Antibody mutations against UPF0235 protein E3J82_03340

The target was UPF0235 protein E3J82_03340 from a Thorarchaeota archaeon.

Target sequence: MCPTYMSKMVVEDTADGVLLRVVVKPKSRTRTFIAEIGVESVNLNLRAPAREGKANAELLKRVAKLLKLSTADVVLVSGSKSRDKTLLIRGVMADRVLGALQAVKNNK

Starting antibody Fv, numbered sequentially along each chain: VH: EVKLVESGGGLVKPGGSLKLSCAASGFTFSDSRMSWIRQTPEKRLEWVATIYGGDGNIYYPDSVKGRFTISKDNARNTLYLQMSSLRSGDTALYYCTRYTGGPEYGLVWGQGTTVTVSS VL: DVLMTQTPLSLPVSLGDQASISCRSSQSLRYYNNVTFLEWYLQKPGQSPKLLIYKVSNRASGVPDRFSGSGSGTDFTLKISRVEAEDLGVYYCFQDSVKSQTFGSGTKLEIK

Folding the sequences together gives this model.
Amino acid sequence: MCPTYMSKMVVEDTADGVLLRVVVKPKSRTRTFIAEIGVESVNLNLRAPAREGKANAELLKRVAKLLKLSTADVVLVSGSKSRDKTLLIRGVMADRVLGALQAVKNNK
Amino acid sequence: EVKLVESGGGLVKPGGSLKLSCAASGFTFSDSRMSWIRQTPEKRLEWVATIYGGDGNIYYPDSVKGRFTISKDNARNTLYLQMSSLRSGDTALYYCTRYTGGPEYGLVWGQGTTVTVSS
Amino acid sequence: DVLMTQTPLSLPVSLGDQASISCRSSQSLRYYNNVTFLEWYLQKPGQSPKLLIYKVSNRASGVPDRFSGSGSGTDFTLKISRVEAEDLGVYYCFQDSVKSQTFGSGTKLEIK
Repeated sequence: MCPTYMSKMVVEDTADGVLLRVVVKPKSRTRTFIAEIGVESVNLNLRAPAREGKANAELLKRVAKLLKLSTADVVLVSGSKSRDKTLLIRGVMADRVLGALQAVKNNK
Repeated sequence: EVKLVESGGGLVKPGGSLKLSCAASGFTFSDSRMSWIRQTPEKRLEWVATIYGGDGNIYYPDSVKGRFTISKDNARNTLYLQMSSLRSGDTALYYCTRYTGGPEYGLVWGQGTTVTVSS
Repeated sequence: DVLMTQTPLSLPVSLGDQASISCRSSQSLRYYNNVTFLEWYLQKPGQSPKLLIYKVSNRASGVPDRFSGSGSGTDFTLKISRVEAEDLGVYYCFQDSVKSQTFGSGTKLEIK
């Protein structure tokens, strides 16, 4: 029986970068960016409304800032009109992405 | 205003070493993806090194791997290219570049600094 | 490494002509979910290159609409509908991948 790590379902290394699965909640009143690191996705709270791409822009900006990357290297590749989104992150590996998410969630 | 100013170019003999610098301002330096790109006398543009933001990955083409080292000094907002074992084929105008998302989506270039490798 | 083959190398035109420049990659530039980081740059004499087109077909800020980009996979085209004097210089296509950045050989747009 092969062990399954929860991190491998949330993040995945590919030849083109790291895939990160997220579920977003727009217009959130909470200050907490990372609500939960789940089995298949990370639940994220966004302040912006889900219209005119404002929530998407906030998502990319906040993920890039959390990872200390250029916004050009955090790309929305799926789910532009959905709460369920996939990001492509370039220039880092999956273990660093997961570690950064865990550090932010644990330390606020 | 984004500003990239390269320095440290000059004449060097084959087998020699040189360190290029790029003074940067007008953006968040530590988060930026930056590259060195050179333009040969034949006007070809050749990528030579990339460093991703934060403590992100560093990449080189095979032609310079093991000879060139890219690095950043975040305290000084300065990008470096340490070159060693230089060859005549390394003669070029070396550009410091930053890759950004809109409205200046893509590469933003400095003026370049010239490296000449000659006996 | 990804090779970028650009044609023609020299493109003489009269002002007001249409111009078309081709760029071909040695492998598909369709990354995850068909994302393609393919760009076009113009270098005027004595200047650094400037972005014209990003992600195949999007004009950079301030670029006139006479410039258009198209293509997919391995074949890409830059078109100028009416060449003006300010358009003269060397055009480069560029691909941006995680592990490499590759330019075409350049196309010099010049007056006949």

All structures and binding outcomes described here were predicted computationally, not measured.

The first design made light-chain N33F in CDR-L1, where the asparagine had hydrogen-bonded to the backbone of target V77. Predicted binding was essentially unchanged, and the mutation was not kept. The phenylalanine lay against target V77 and S78, so new packing may have offset the lost bond.

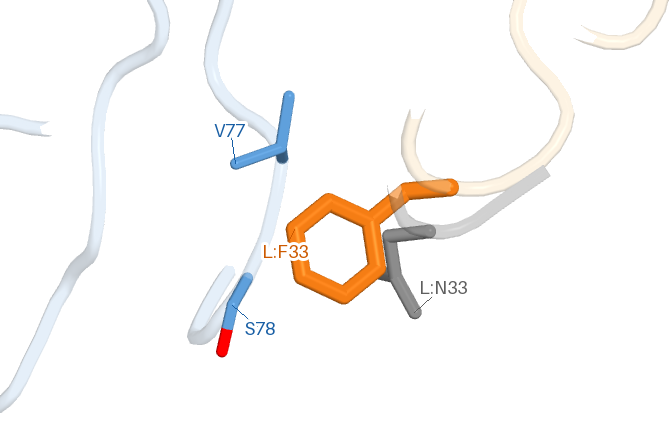
Light-chain N33F beside target V77 and S78, with the old side chain gray, the new one orange and target residues blue. In every panel, a dashed line is a polar contact in that particular model; some don't hold up in repeat predictions, and the text doesn't count them.

Heavy-chain G102D changed a CDR-H3 glycine that had no lasting contact with the target. It was predicted to be harmless but no help, and the starting design stayed. The aspartate found no steady partner either.

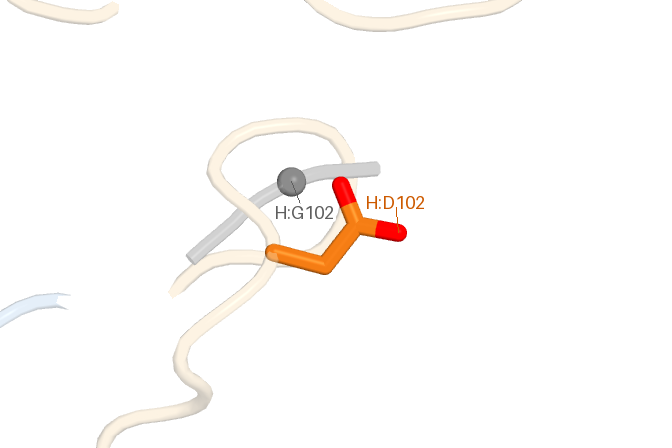
Heavy-chain G102D, with no target residue near enough to draw.

Heavy-chain D31S replaced a CDR-H1 aspartate that rested against target K68 and shared a backbone hydrogen bond with target S70. Predicted affinity decreased sharply. No reliable binding arrangement emerged, but removing a negative charge near a lysine was a plausible cause.

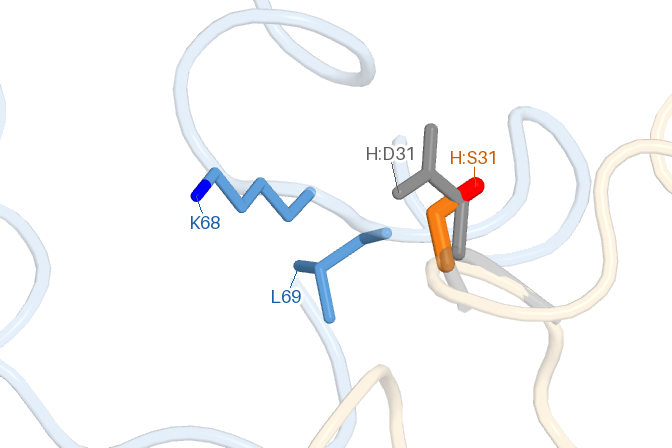
Heavy-chain D31S laid onto the earlier pose, with target K68 and L69.

In CDR-H2, heavy-chain G53Y altered a glycine that only grazed target K68, L69 and R96. The modelled interaction got much weaker. The antibody could not be placed with confidence, perhaps because a ring did not fit so near the target.

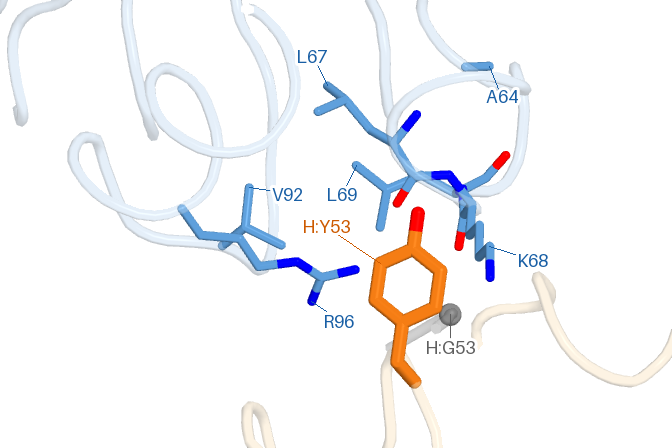
Heavy-chain G53Y laid onto the earlier pose, near target K68, L69, V92 and R96.

Light-chain D96P removed a CDR-L3 aspartate that held target R90 through a salt bridge and a backbone hydrogen bond. This was predicted to be very harmful, and the pose became uncertain. Proline cannot pair with arginine's charge and may also have bent the loop.

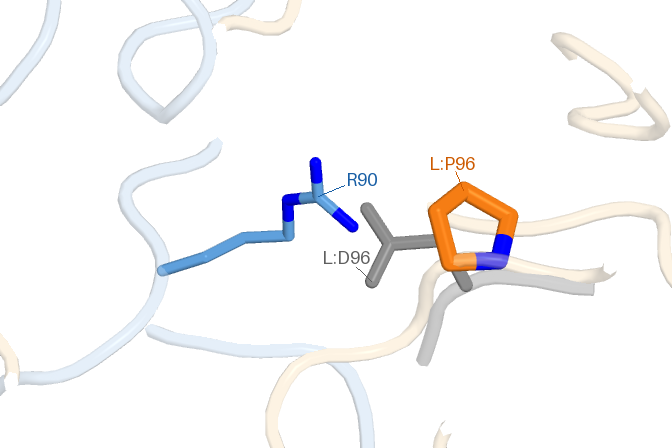
Light-chain D96P laid onto the earlier pose, with target R90.

The next design combined heavy-chain D31A and G56K with light-chain D96K. The aspartates had engaged target K68, S70 and R90, while the CDR-H2 glycine brushed target G91, V92 and R96. Predicted binding was greatly reduced, with no dependable pose. Each mutation made the antibody more positive near basic target residues, suggesting repulsion, though none could be blamed individually.

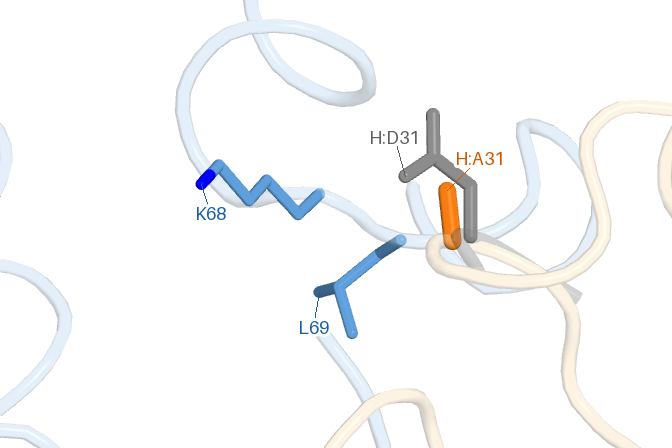
Heavy-chain D31A laid onto the earlier pose, with target K68 and L69.

Heavy-chain G56E put an acid at the same glycine, beside target G91, V92 and R96. Predicted affinity decreased steeply, leaving the starting design in place. The model settled on no pose. Since the charge should have suited target R96, the position probably needed glycine's small size or backbone freedom.

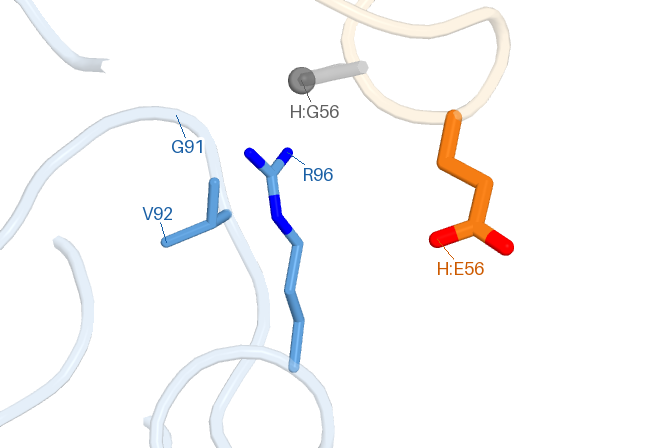
Heavy-chain G56E laid onto the earlier pose, with target G91, V92 and R96.

Heavy-chain G54N and L107M came together with light-chain V98T. The glycine had shared a backbone hydrogen bond with target K68, the leucine had no steady contact, and the valine touched target D16 and R90. Predicted binding was improved, and this became the best design so far. The asparagine kept the bond, packed against target K68 and added a backbone hydrogen bond with target R96. The threonine bonded to the backbone of target D16, while the methionine found no partner. Heavy-chain Y99 and G101 gained bonds to target S70 and T71, though heavy-chain R33 lost its packing against target D73. The added hydrogen bonding probably suited this polar surface, but the credit could not be divided.

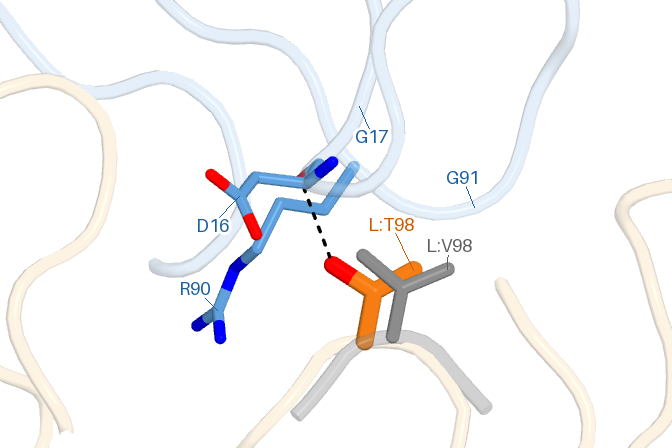
Light-chain V98T with target D16, G17, R90 and G91.

On that background, heavy-chain G102D was tried again, the glycine now lightly touching target T71. The modelled interaction got stronger, and the mutation was carried forward. The aspartate had no steady contact. Heavy-chain R33 regained its packing against target D73 and added a backbone hydrogen bond with target S70, while the new bonds from heavy-chain Y99 and G101 disappeared. These exchanges did not clearly explain the gain.

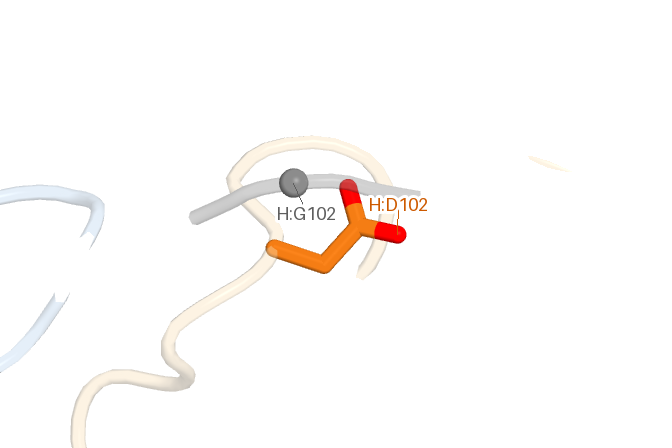
Heavy-chain G102D, with no target residue within drawing distance.

Another design joined heavy-chain R33Y and Y52G to light-chain T98Y. The arginine had bonded to target S70 and formed a salt bridge with target D73, the tyrosine covered target D73, R90 and G91, and the threonine bonded to target D16 and R90. Together they were predicted to be very harmful. No trustworthy pose remained, possibly because several neighbouring contacts were disturbed at once.

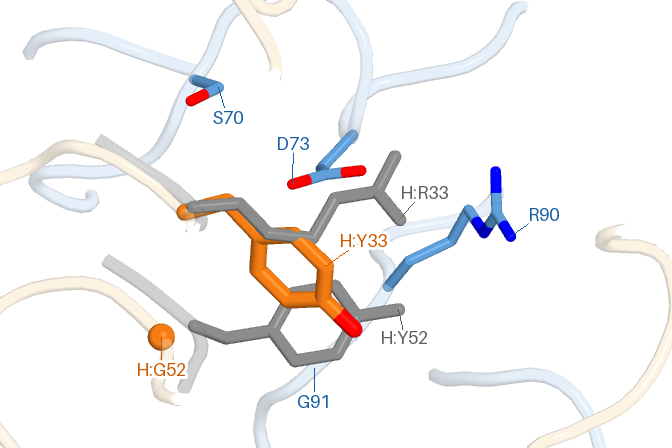
Heavy-chain R33Y and Y52G laid onto the earlier pose, with target S70, D73, R90 and G91.

Heavy-chain G53S and G56L were paired with light-chain T98V. The glycines had skimmed target K68, L69, G91, V92 and R96, and the threonine bonded to target D16 and R90. Predicted affinity decreased greatly, and the placement was unreliable. Valine had been tolerated in the starting design, which cast suspicion on crowding at the glycines without proving it.

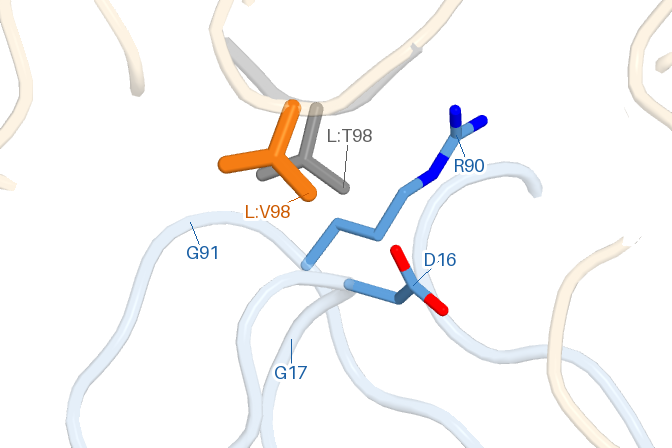
Light-chain T98V with target D16, G17, R90 and G91.

Light-chain F37W enlarged a CDR-L1 ring that sat against target V75 and R90. The modelled interaction got far weaker. Tryptophan kept the contact with target V75 but lost R90, and heavy-chain R33 lost its bond with target S70. The larger ring probably could not sit as snugly beside the target's arginine.

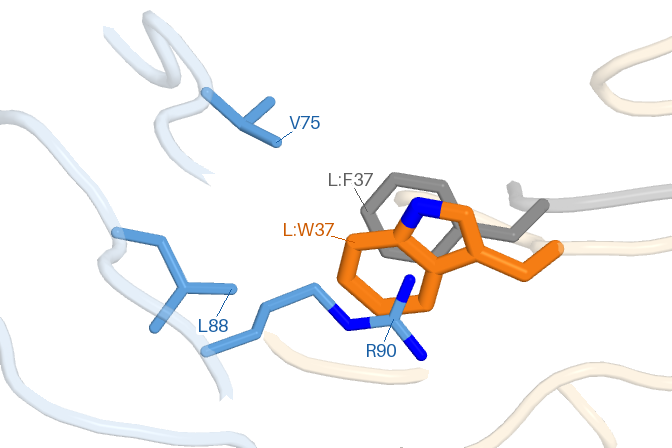
Light-chain F37W with target V75, L88 and R90.

Next came heavy-chain Y52F and D55N with light-chain N33G. The old residues had, respectively, covered target D73, R90 and G91, bonded with target R96, and bonded to the backbone of target V77. Predicted binding was reduced. Phenylalanine preserved the ring's contacts, but the other two positions now hardly reached their partners. Heavy-chain Y105 gained contact with target A72, while heavy-chain R33 lost its bond with target S70 and light-chain T98 its packing against target R90. Lost hydrogen bonds were a likely cause, though no mutation was isolated.

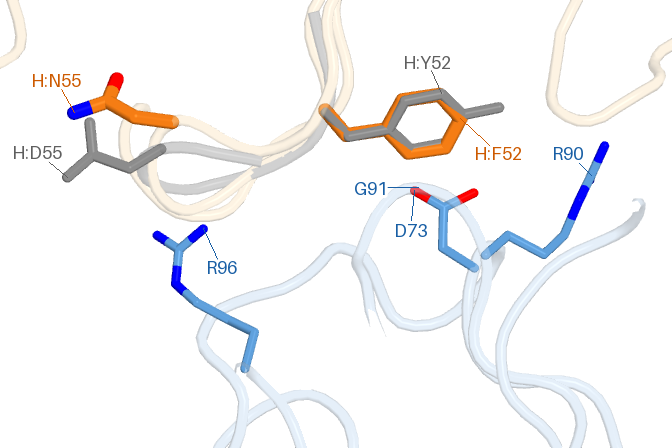
Heavy-chain Y52F and D55N with target D73, R90, G91 and R96.

Heavy-chain Y52W changed only the ring over target D73, R90 and G91. It was predicted to be strongly harmful. Tryptophan touched the same residues, and light-chain T98 gained bonds with target D16, but heavy-chain D55 lost its bond with target R96 and heavy-chain N57 let go of target G91. The extra bulk may have pushed CDR-H2 away.

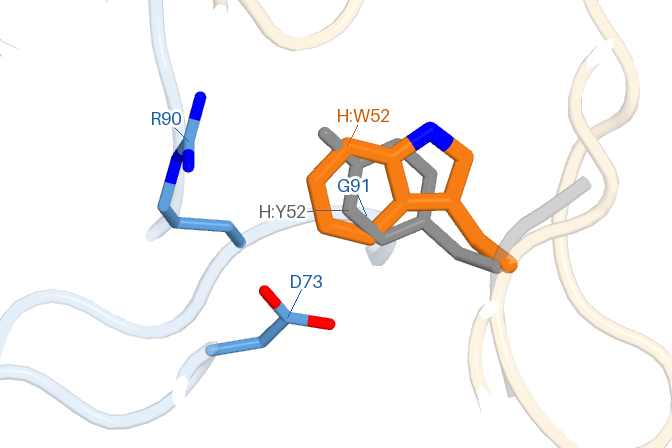
Heavy-chain Y52W with target D73, R90 and G91.

Heavy-chain N57G and T100S were combined with light-chain T98V. The asparagine had packed and bonded with target G91, the heavy-chain threonine grazed target S70 and A72, and the light-chain threonine bonded to target D16 and R90. Predicted affinity decreased, and the best design so far stood. Glycine kept only the backbone bond, serine behaved like its predecessor, and valine retained only packing against target R90. Heavy-chain R33 also lost its bond with target S70. Thinner contact around target D16, R90 and G91 plausibly accounted for the decline.

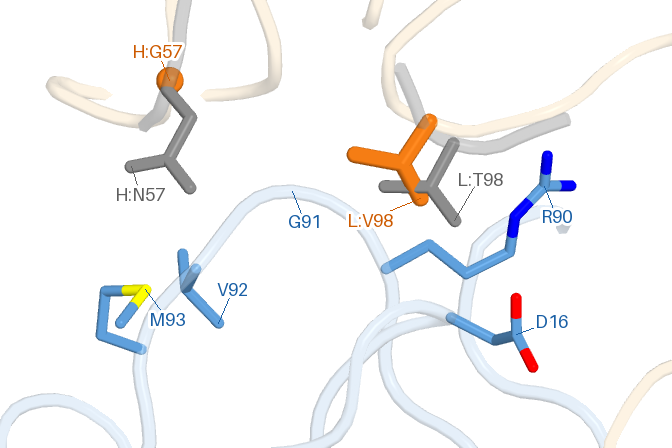
Light-chain T98V and heavy-chain N57G with target D16, R90, G91, V92 and M93.

Light-chain Y31K replaced a CDR-L1 tyrosine that leaned on target D16. The mutation was predicted to be helpful and was kept. Lysine preserved the packing and added a salt bridge, probably a better match for an aspartate than a neutral ring. Light-chain N34 also gained packing against target V77 and a hydrogen bond to its backbone.

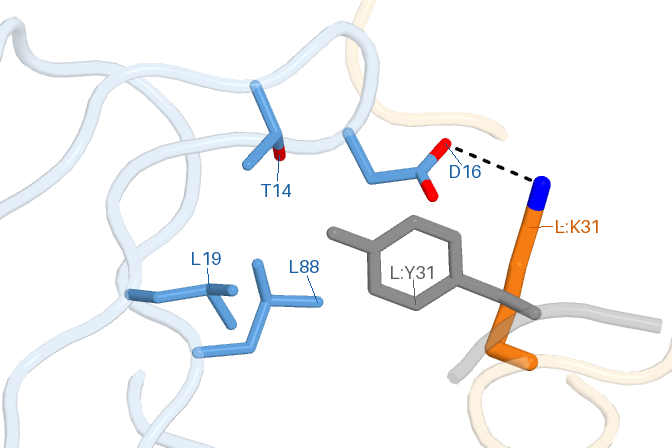
Light-chain Y31K with target T14, D16, L19 and L88.

Light-chain F37Y added a hydroxyl to the ring against target V75 and R90. Predicted binding was sharply reduced. The antibody took a different pose, in which tyrosine touched target R90 and bonded to the backbone of target G91 but left V75. The original arrangement may have had no room for the hydroxyl.

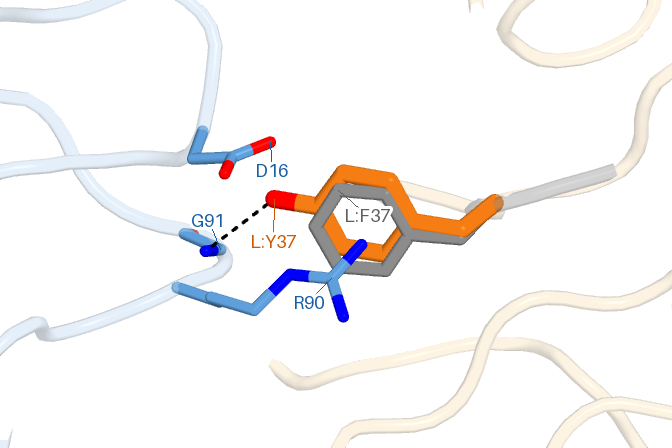
Light-chain F37Y with target D16, R90 and G91, the old binder laid onto the new pose.

Heavy-chain D31S was tried on the best design so far, where the aspartate formed a salt bridge with target K65, touched target K68 and L69, and shared a backbone bond with target S70. The modelled interaction got much weaker. Serine kept everything but the salt bridge, and new packing of light-chain V35 and F37 against target V77 and L88 did not compensate. As with the earlier D31S, losing negative charge beside the target's lysines was the likely reason.

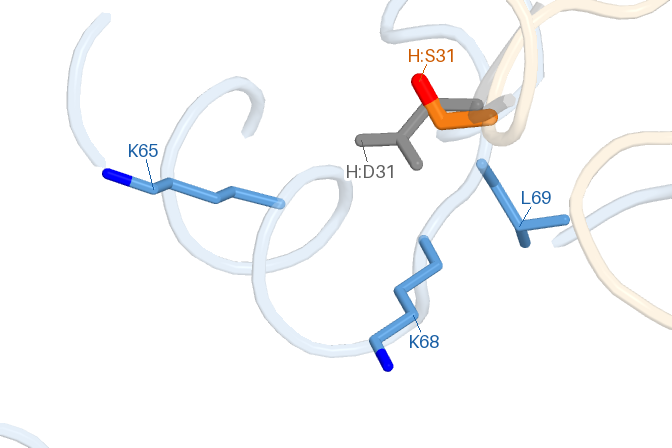
Heavy-chain D31S with target K65, K68 and L69.

The best design overall carried heavy-chain G54N, G102D and L107M with light-chain Y31K and V98T. Its predicted binding was greatly improved over the start, and its interface was modelled with confidence. In that model heavy-chain D102 formed a salt bridge with target K61, a possible explanation for its earlier benefit.

Final design: VH: EVKLVESGGGLVKPGGSLKLSCAASGFTFSDSRMSWIRQTPEKRLEWVATIYGNDGNIYYPDSVKGRFTISKDNARNTLYLQMSSLRSGDTALYYCTRYTGDPEYGMVWGQGTTVTVSS VL: DVLMTQTPLSLPVSLGDQASISCRSSQSLRKYNNVTFLEWYLQKPGQSPKLLIYKVSNRASGVPDRFSGSGSGTDFTLKISRVEAEDLGVYYCFQDSTKSQTFGSGTKLEIK

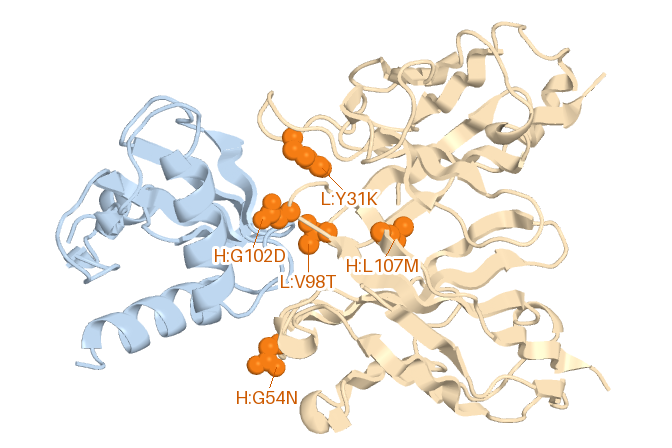
The whole final complex, with the target pale blue, the antibody pale orange and side chains that differ from the start as orange spheres.

The predictions favored a binder that surrounded target R90 with an acid at light-chain 96, phenylalanine at light-chain 37 and tyrosine at heavy-chain 52. They also favored matched charges: aspartate at heavy-chain 31 near target K65 and K68, lysine at light-chain 31 for target D16 and, depending on background, aspartate at heavy-chain 102. Heavy-chain R33 paired with target D73, while heavy-chain N54, D55 and N57 and light-chain T98 supplied hydrogen bonds, although these positions were only changed in combinations. Light-chain 33 tolerated a ring. The predictions argued against enlarging the rings beside target R90, removing the acids at heavy-chain 31 or light-chain 96, and replacing the glycines at heavy-chain 53 and 56.